Antibody Fv variants against a DUF2203 domain-containing protein

The target was a DUF2203 domain-containing protein from Chloroflexota: MPHYFTRAEAEALLPAISVELGKIQVHYRQAQGLEKDLEEMQVKSMGNGHHLQGKILHVQESLLEHVQALQQAMEELQTLGCELKDPEIGLIDFLSLRNGEEVYLCWHLGEEHIDYWHTLEAGFAGRQPFEDE

The starting Fv, with its heavy chain (HC) and light chain (LC) each numbered sequentially: VH: QVQLQQSGPRLVRPSQTLSLTCAISGDPYVIFLARWNWIRQSPSRGLEWLGYTHLRLPELNDYAVSVKSRITVNPDTSRNQFTLQLNSVTPEDTALYYCARGRSGDGFDYWGQGTLVTVSS VL: QSALTQPASVSGSPGQSITISCTGTSSDIGDNDRISWYQQHPDKAPKVLLYYVSERASGVSSRFSGSKSGNTASLTISGLQAEDQADYHCSSSLPGLRWVFGGGTKLTVL

Modelled complex:
Amino acid sequence: MPHYFTRAEAEALLPAISVELGKIQVHYRQAQGLEKDLEEMQVKSMGNGHHLQGKILHVQESLLEHVQALQQAMEELQTLGCELKDPEIGLIDFLSLRNGEEVYLCWHLGEEHIDYWHTLEAGFAGRQPFEDE
Amino acid sequence: QVQLQQSGPRLVRPSQTLSLTCAISGDPYVIFLARWNWIRQSPSRGLEWLGYTHLRLPELNDYAVSVKSRITVNPDTSRNQFTLQLNSVTPEDTALYYCARGRSGDGFDYWGQGTLVTVSS
Amino acid sequence: QSALTQPASVSGSPGQSITISCTGTSSDIGDNDRISWYQQHPDKAPKVLLYYVSERASGVSSRFSGSKSGNTASLTISGLQAEDQADYHCSSSLPGLRWVFGGGTKLTVL
Repeated sequence: MPHYFTRAEAEALLPAISVELGKIQVHYRQAQGLEKDLEEMQVKSMGNGHHLQGKILHVQESLLEHVQALQQAMEELQTLGCELKDPEIGLIDFLSLRNGEEVYLCWHLGEEHIDYWHTLEAGFAGRQPFEDE
Repeated sequence: QVQLQQSGPRLVRPSQTLSLTCAISGDPYVIFLARWNWIRQSPSRGLEWLGYTHLRLPELNDYAVSVKSRITVNPDTSRNQFTLQLNSVTPEDTALYYCARGRSGDGFDYWGQGTLVTVSS
Repeated sequence: QSALTQPASVSGSPGQSITISCTGTSSDIGDNDRISWYQQHPDKAPKVLLYYVSERASGVSSRFSGSKSGNTASLTISGLQAEDQADYHCSSSLPGLRWVFGGGTKLTVL
């Protein structure tokens, strides 16, 4: 049986979640940049690129370090029981119940409180504010 | 360089399952953070994103609302490929189907050759 | 109905500049910088031109530029060439990593 969060329960986790999302955003962005660098280096190496192989290996090692850190932070989020939906903006869903039906409490990094919910199907675009505000 | 090669049947009967495969070749480091997508194109609907999977982070996946009840996109990391299964097809699912690599914000930078799938009785 | 609205067609002469618009909601365009543009020649897969509103993909000519104002993103092609005759699509990666496309714009070079 899955765990269903209340708003208060999910709110209490936001400080810990925010720490891990900060790590996720940094490492995700760094890994994206390094992947772009590798693509550019491989194009340049096709003509006279044997002198670039040491630099390519260094960038690959750095990429792996960022990917490992990203995976560790995602595992920590998983132990907190929330679902990462968008690593770039730090979008998190918490499984909950609304009138006996499964919904997600919806929050992203930068929002002060958990003020929105949506159906499992609708996603962020279909999120609704809580009426008791 | 990353290359995407599509395979699968081109004719499917109504109510059956459409199954397509996209094989990925290229530098494995470049594909670690990539999302692997299915997109279809028809004269009446234009380009329509269907869903994605992630080979290395499978907890990251989602599907378009319009097909979410009927679609599965499955990663196969051991074969470096991913598949589309679209259940209970109708003639409205007739389209040119593409697989594509996407990274958030980078758009879809590599595309398969396209597979025209006809759904008819 | 496409989630993003583009003109059905635009035209221009060689050497001119043209602009193609892409209009959506605040969540599609206004508050969202994950916007990309694609060029598609007949019988070919789309090719990415721009991402993050204005960043050119590798190998794309500086004649292609992008911008955003309010809920409208724009693709501008300067120094129009015959080879630019194609369909052009915009797209947005929504929060939660779902994608939407515009209906496409056919560019004719006269």

All structures and binding outcomes described here were predicted by computation, and none was measured in an experiment.

Trial 1. HC R56Y+G105R scored above the starting design and became the reference. In CDR-H2, R56 had held no stable contact with the target, whereas Y56 made a backbone hydrogen bond to target Q71. In CDR-H3, G105 had grazed target E88, and R105 found no lasting partner. Nearby, HC R35 gained a salt bridge to target E88, while LC R34 lost its bridge to target D86 and LC Y52 its hydrogen bond to E88. Neither substitution could be credited separately.

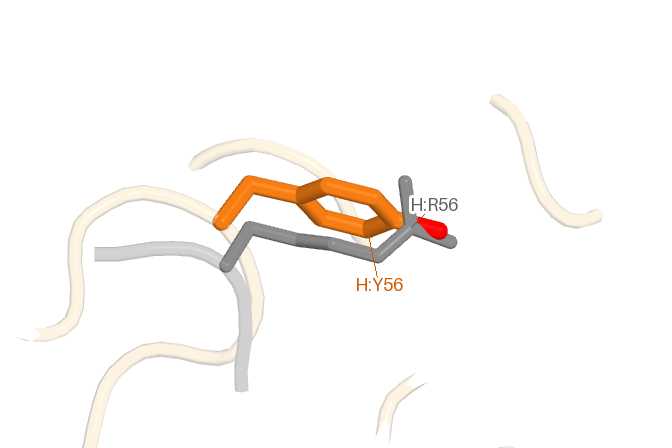
HC R56Y, with the old side chain gray and the new one orange; target residues, blue in close-ups, were too distant to be drawn here. Only one of the repeated predictions is pictured each time, with dashes for its possible hydrogen bonds; the text goes by what most predictions agree on, which may be fewer bonds.

Trial 2. HC F32M+R103K left predicted binding about the same, and the reference stood. F32 in CDR-H1 had rested against a hydrophobic helical patch formed by target L63, L64 and V67. Methionine kept L63 and V67 but lost L64 and a backbone hydrogen bond to target E35. In CDR-H3, lysine preserved arginine's salt bridges to target E35 and E39, suggesting that either positive side chain could serve there.

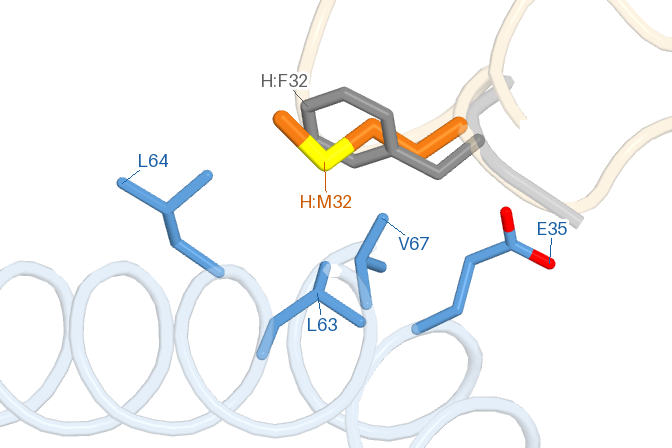
HC F32M with target E35, L63, L64 and V67.

Trial 3. HC D27E+L60F scored level with the reference and was not kept. Lengthening the CDR-H1 aspartate removed its hydrogen bond and packing with target Q42, although HC P28 now lay against that residue. L60 in CDR-H2 had contacted target M74, L84 and P87, while the bulkier phenylalanine only brushed L84. The lost contacts appeared to be dispensable or compensated.

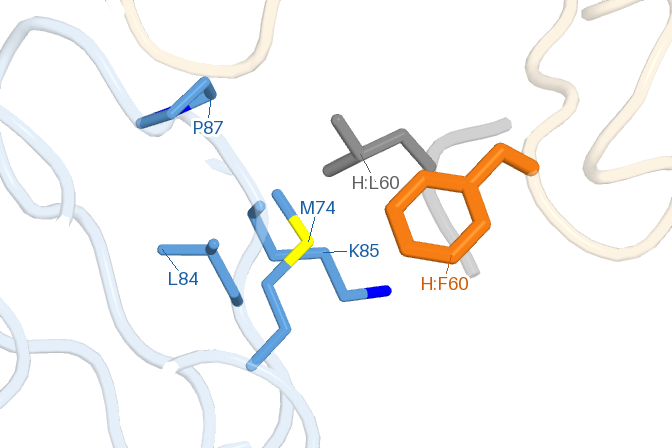
HC L60F with target M74, L84, K85 and P87.

Trial 4. LC P95Y was predicted to impair binding and was dropped. Both residues at this CDR-L3 position lay against target F124. HC Y29 shifted from target L63 and L64 toward Q42, but it had also left those leucines in trials 2 and 3 without penalty. The contacts therefore did not clearly explain the result. Proline restricts the backbone and may have held the loop in a useful shape.

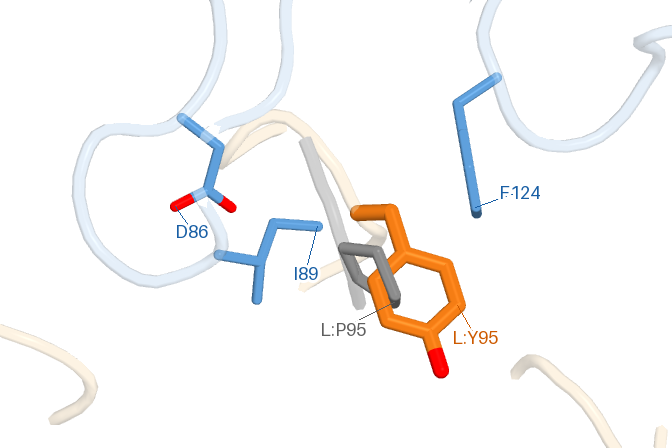
LC P95Y with target D86, I89 and F124.

Trial 5. HC F32L+D106N was neither favored nor disfavored by the calculation, so the reference remained. Leucine kept target L63 and L64 but gave up V67 and the backbone hydrogen bond to E35. Together with trial 2, this suggested that the patch accepted several sizeable hydrophobic side chains. In CDR-H3, neutral asparagine lost the salt bridge that D106 had made with target K36.

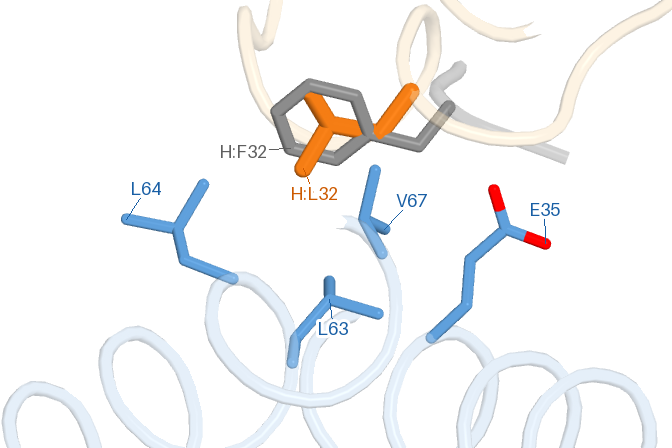
HC F32L with target E35, L63, L64 and V67.

Trial 6. HC S104I was predicted to stabilize the complex and was carried forward. The CDR-H3 serine had hydrogen-bonded to target E88, whereas isoleucine nestled against target Y28, P87 and E88. Salt bridges also formed from HC R105 to target E88 and from LC R34 to target D86, while the one from HC R35 to E88 disappeared. This gain belonged to a single substitution. Covering the tyrosine and proline rings with a branched nonpolar side chain plausibly outweighed a hydrogen bond that water could replace.

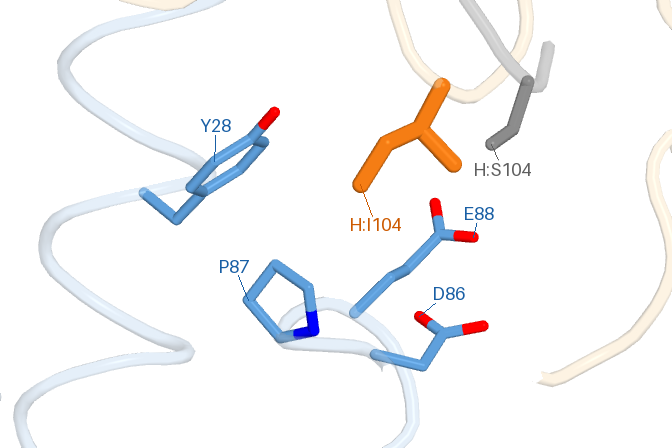
HC S104I with target Y28, D86, P87 and E88.

Trial 7. HC Y29M made no appreciable difference to predicted binding and was not adopted. The CDR-H1 tyrosine had spanned target Q60, L63 and L64, but methionine reached only Q60. The ring's contact with the leucines seemed to add little, perhaps because HC F32 also covered them.

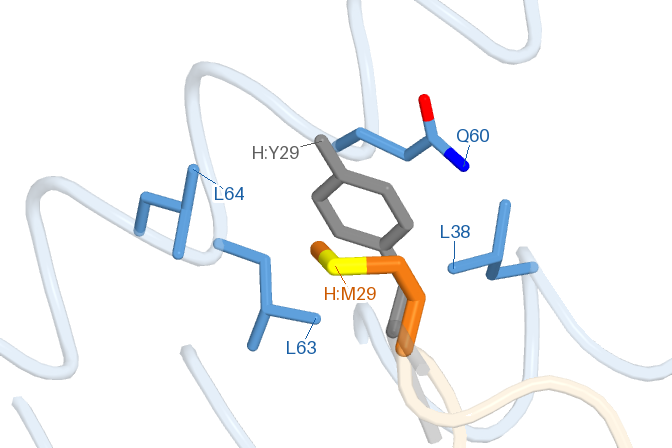
HC Y29M with target L38, Q60, L63 and L64.

Trial 8. HC R101D+R105Y scored far below the reference and was discarded. R101 had formed a salt bridge with target E39, and aspartate made no persistent contact in its place. Y105 still lay against target E88 but could not reproduce arginine's salt bridge. CDR-H1 also lost hydrogen bonds to target Q42 and E35. Making CDR-H3 much less positive opposite an acidic surface was the likely cause, though the cost could not be divided between the substitutions.

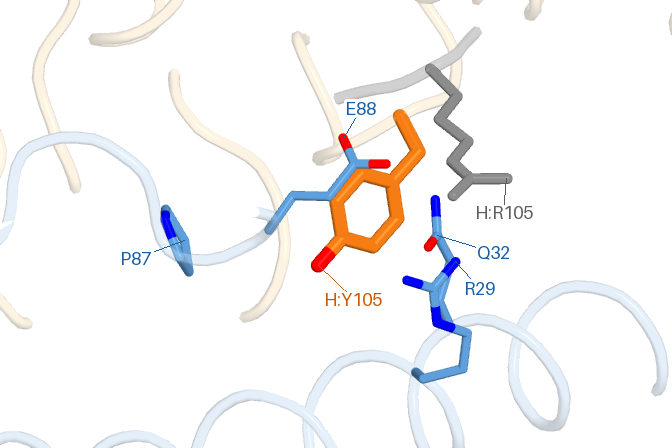
HC R105Y with target R29, Q32, P87 and E88.

Trial 9. LC G96W made the Fv much less likely to bind, by the model, and the reference was retained. Glycine had made a backbone hydrogen bond to target D86. Tryptophan lost it, despite contacting target K85, L91, D93, H118, G123 and F124 and hydrogen-bonding to D93. Farther away, HC R103 lost its salt bridge to target E35, and HC Y29 changed partners. The large ring may have strained CDR-L3 or displaced the whole Fv. A longer set of contacts did not mean a better predicted fit.

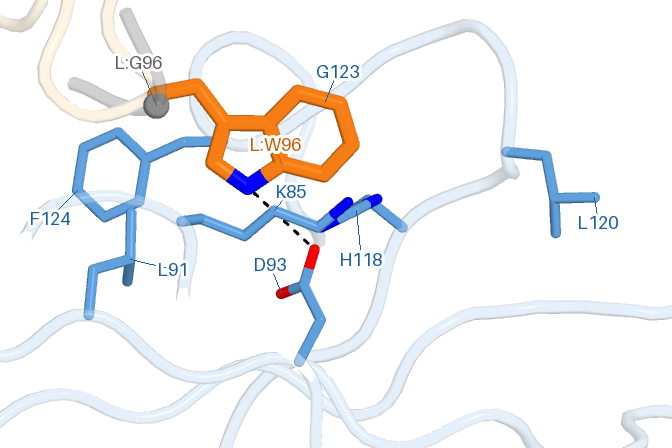
LC G96W with target K85, L91, D93, H118, L120, G123 and F124.

Trial 10. HC I31N + LC S93L was favored by the calculation and became the reference. HC residue 31 only skimmed target E35 before and after, and LC residue 93 had no regular target contact in either form. Elsewhere, HC I104 gained a backbone hydrogen bond to target Q32, HC L60 left target M74, L84 and P87, and HC D109 approached the like-charged target E39. These mixed changes offered no clear explanation. Either substitution might have acted indirectly through loop shape.

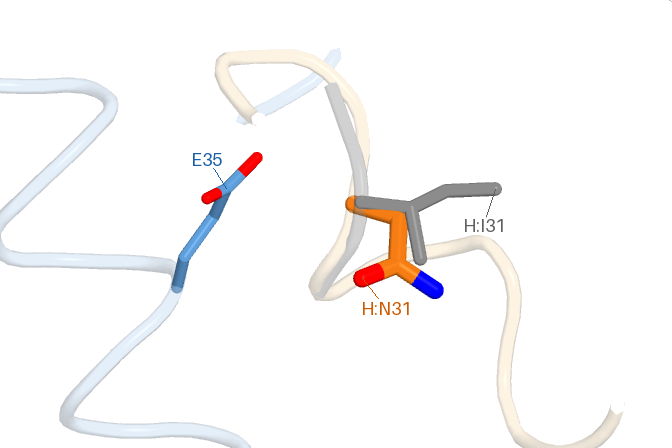
HC I31N with target E35.

Trial 11. HC E59D + LC Y51H scored about the same as the reference and was set aside. E59 in CDR-H2 had leaned on target M74, a contact the shorter aspartate did not maintain. At LC framework position 51, tyrosine and histidine both made only glancing contact with target K36. Neither original side chain appeared essential.

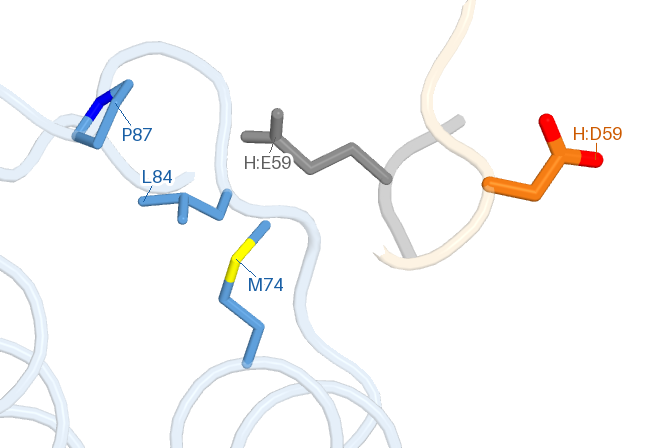
HC E59D with target M74, L84 and P87.

Trial 12. HC D106N, this time alone, was predicted neither to improve nor to impair binding, and it was not kept. The salt bridge to target K36 vanished again, along with the HC I104 hydrogen bond to target Q32 and the packing of HC R105 against target E88. As in trial 5, the bridge seemed to contribute little, possibly because pairing the charges only just repaid the cost of removing their water.

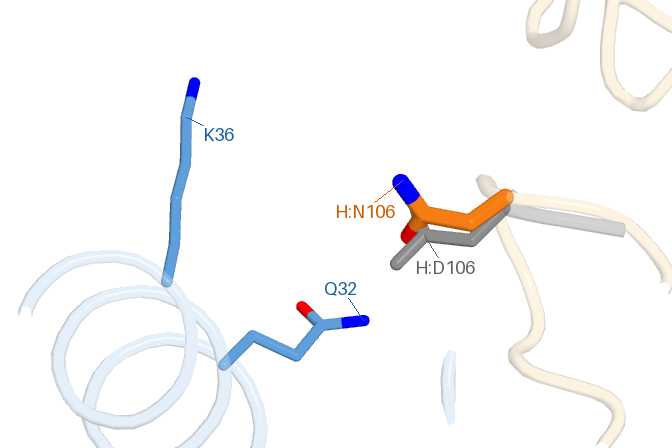
HC D106N with target Q32 and K36.

Trial 13. With HC E59W + LC L97G, the modelled complex was about as stable as the reference, which stayed in place. Tryptophan kept target M74, added L84 and P87, and hydrogen-bonded to the L84 backbone. Glycine gave up leucine's packing against target D86 and scarcely reached K85. HC hydrogen bonds to target Y28 and Q32 were also lost. Gains and losses may have cancelled, or both substitutions may have mattered little.

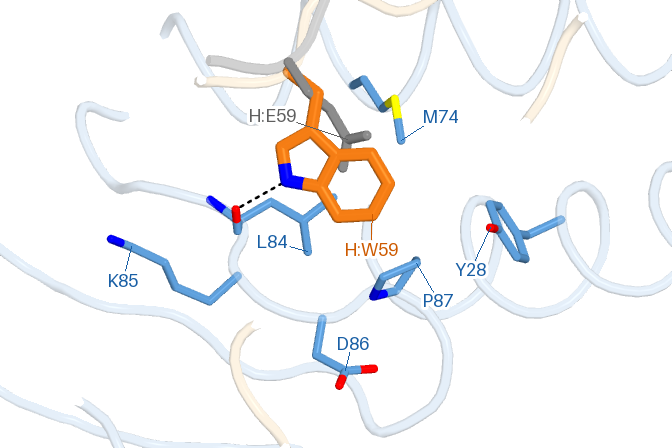
HC E59W with target Y28, M74, L84, K85, D86 and P87.

Trial 14. HC E59Q left the Fv about as likely to bind, by the model, and was not carried forward. Glutamine lay against target M74 as glutamate had, and HC L60 regained contact with that methionine. The negative charge at HC position 59 therefore appeared unnecessary.

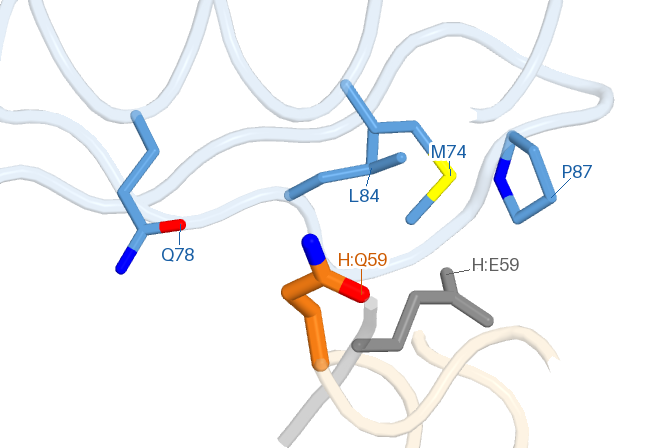
HC E59Q with target M74, Q78, L84 and P87.

The best design overall came from trial 10 and scored far above the start in predicted binding. It carried HC I31N+R56Y+S104I+G105R and LC S93L: VH: QVQLQQSGPRLVRPSQTLSLTCAISGDPYVNFLARWNWIRQSPSRGLEWLGYTHLYLPELNDYAVSVKSRITVNPDTSRNQFTLQLNSVTPEDTALYYCARGRIRDGFDYWGQGTLVTVSS VL: QSALTQPASVSGSPGQSITISCTGTSSDIGDNDRISWYQQHPDKAPKVLLYYVSERASGVSSRFSGSKSGNTASLTISGLQAEDQADYHCSSLLPGLRWVFGGGTKLTVL

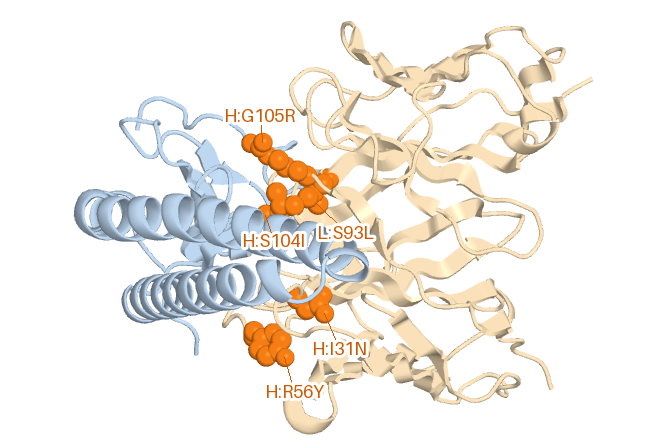
The whole final complex, with the target pale blue, the binder pale orange and the side chains that differ from the start as orange spheres.

Against this target, the predictions favored positive side chains facing the acidic residues. HC R101 and R103 engaged the helix bearing target E35 and E39, while HC R105 and LC R34 engaged the stretch bearing D86 and E88. Lysine appeared acceptable at HC 103. They also favored hydrophobic packing, most clearly isoleucine at HC 104 against target Y28 and P87. HC 32 accepted phenylalanine, methionine or leucine against the patch around target L63. HC L33 lay along the target helix from Y28 to E35, though, like LC R34, it was never varied. In CDR-L3, the calculation preferred proline at LC 95 beside target F124 and glycine at LC 96 beside target D86. HC Y56, HC N31 and LC L93 were supported only as members of paired substitutions, while HC 29, 59 and 106 tolerated the changes tried. The predictions argued against placing large aromatic residues at LC 95 or 96, and against stripping CDR-H3 of positive charge.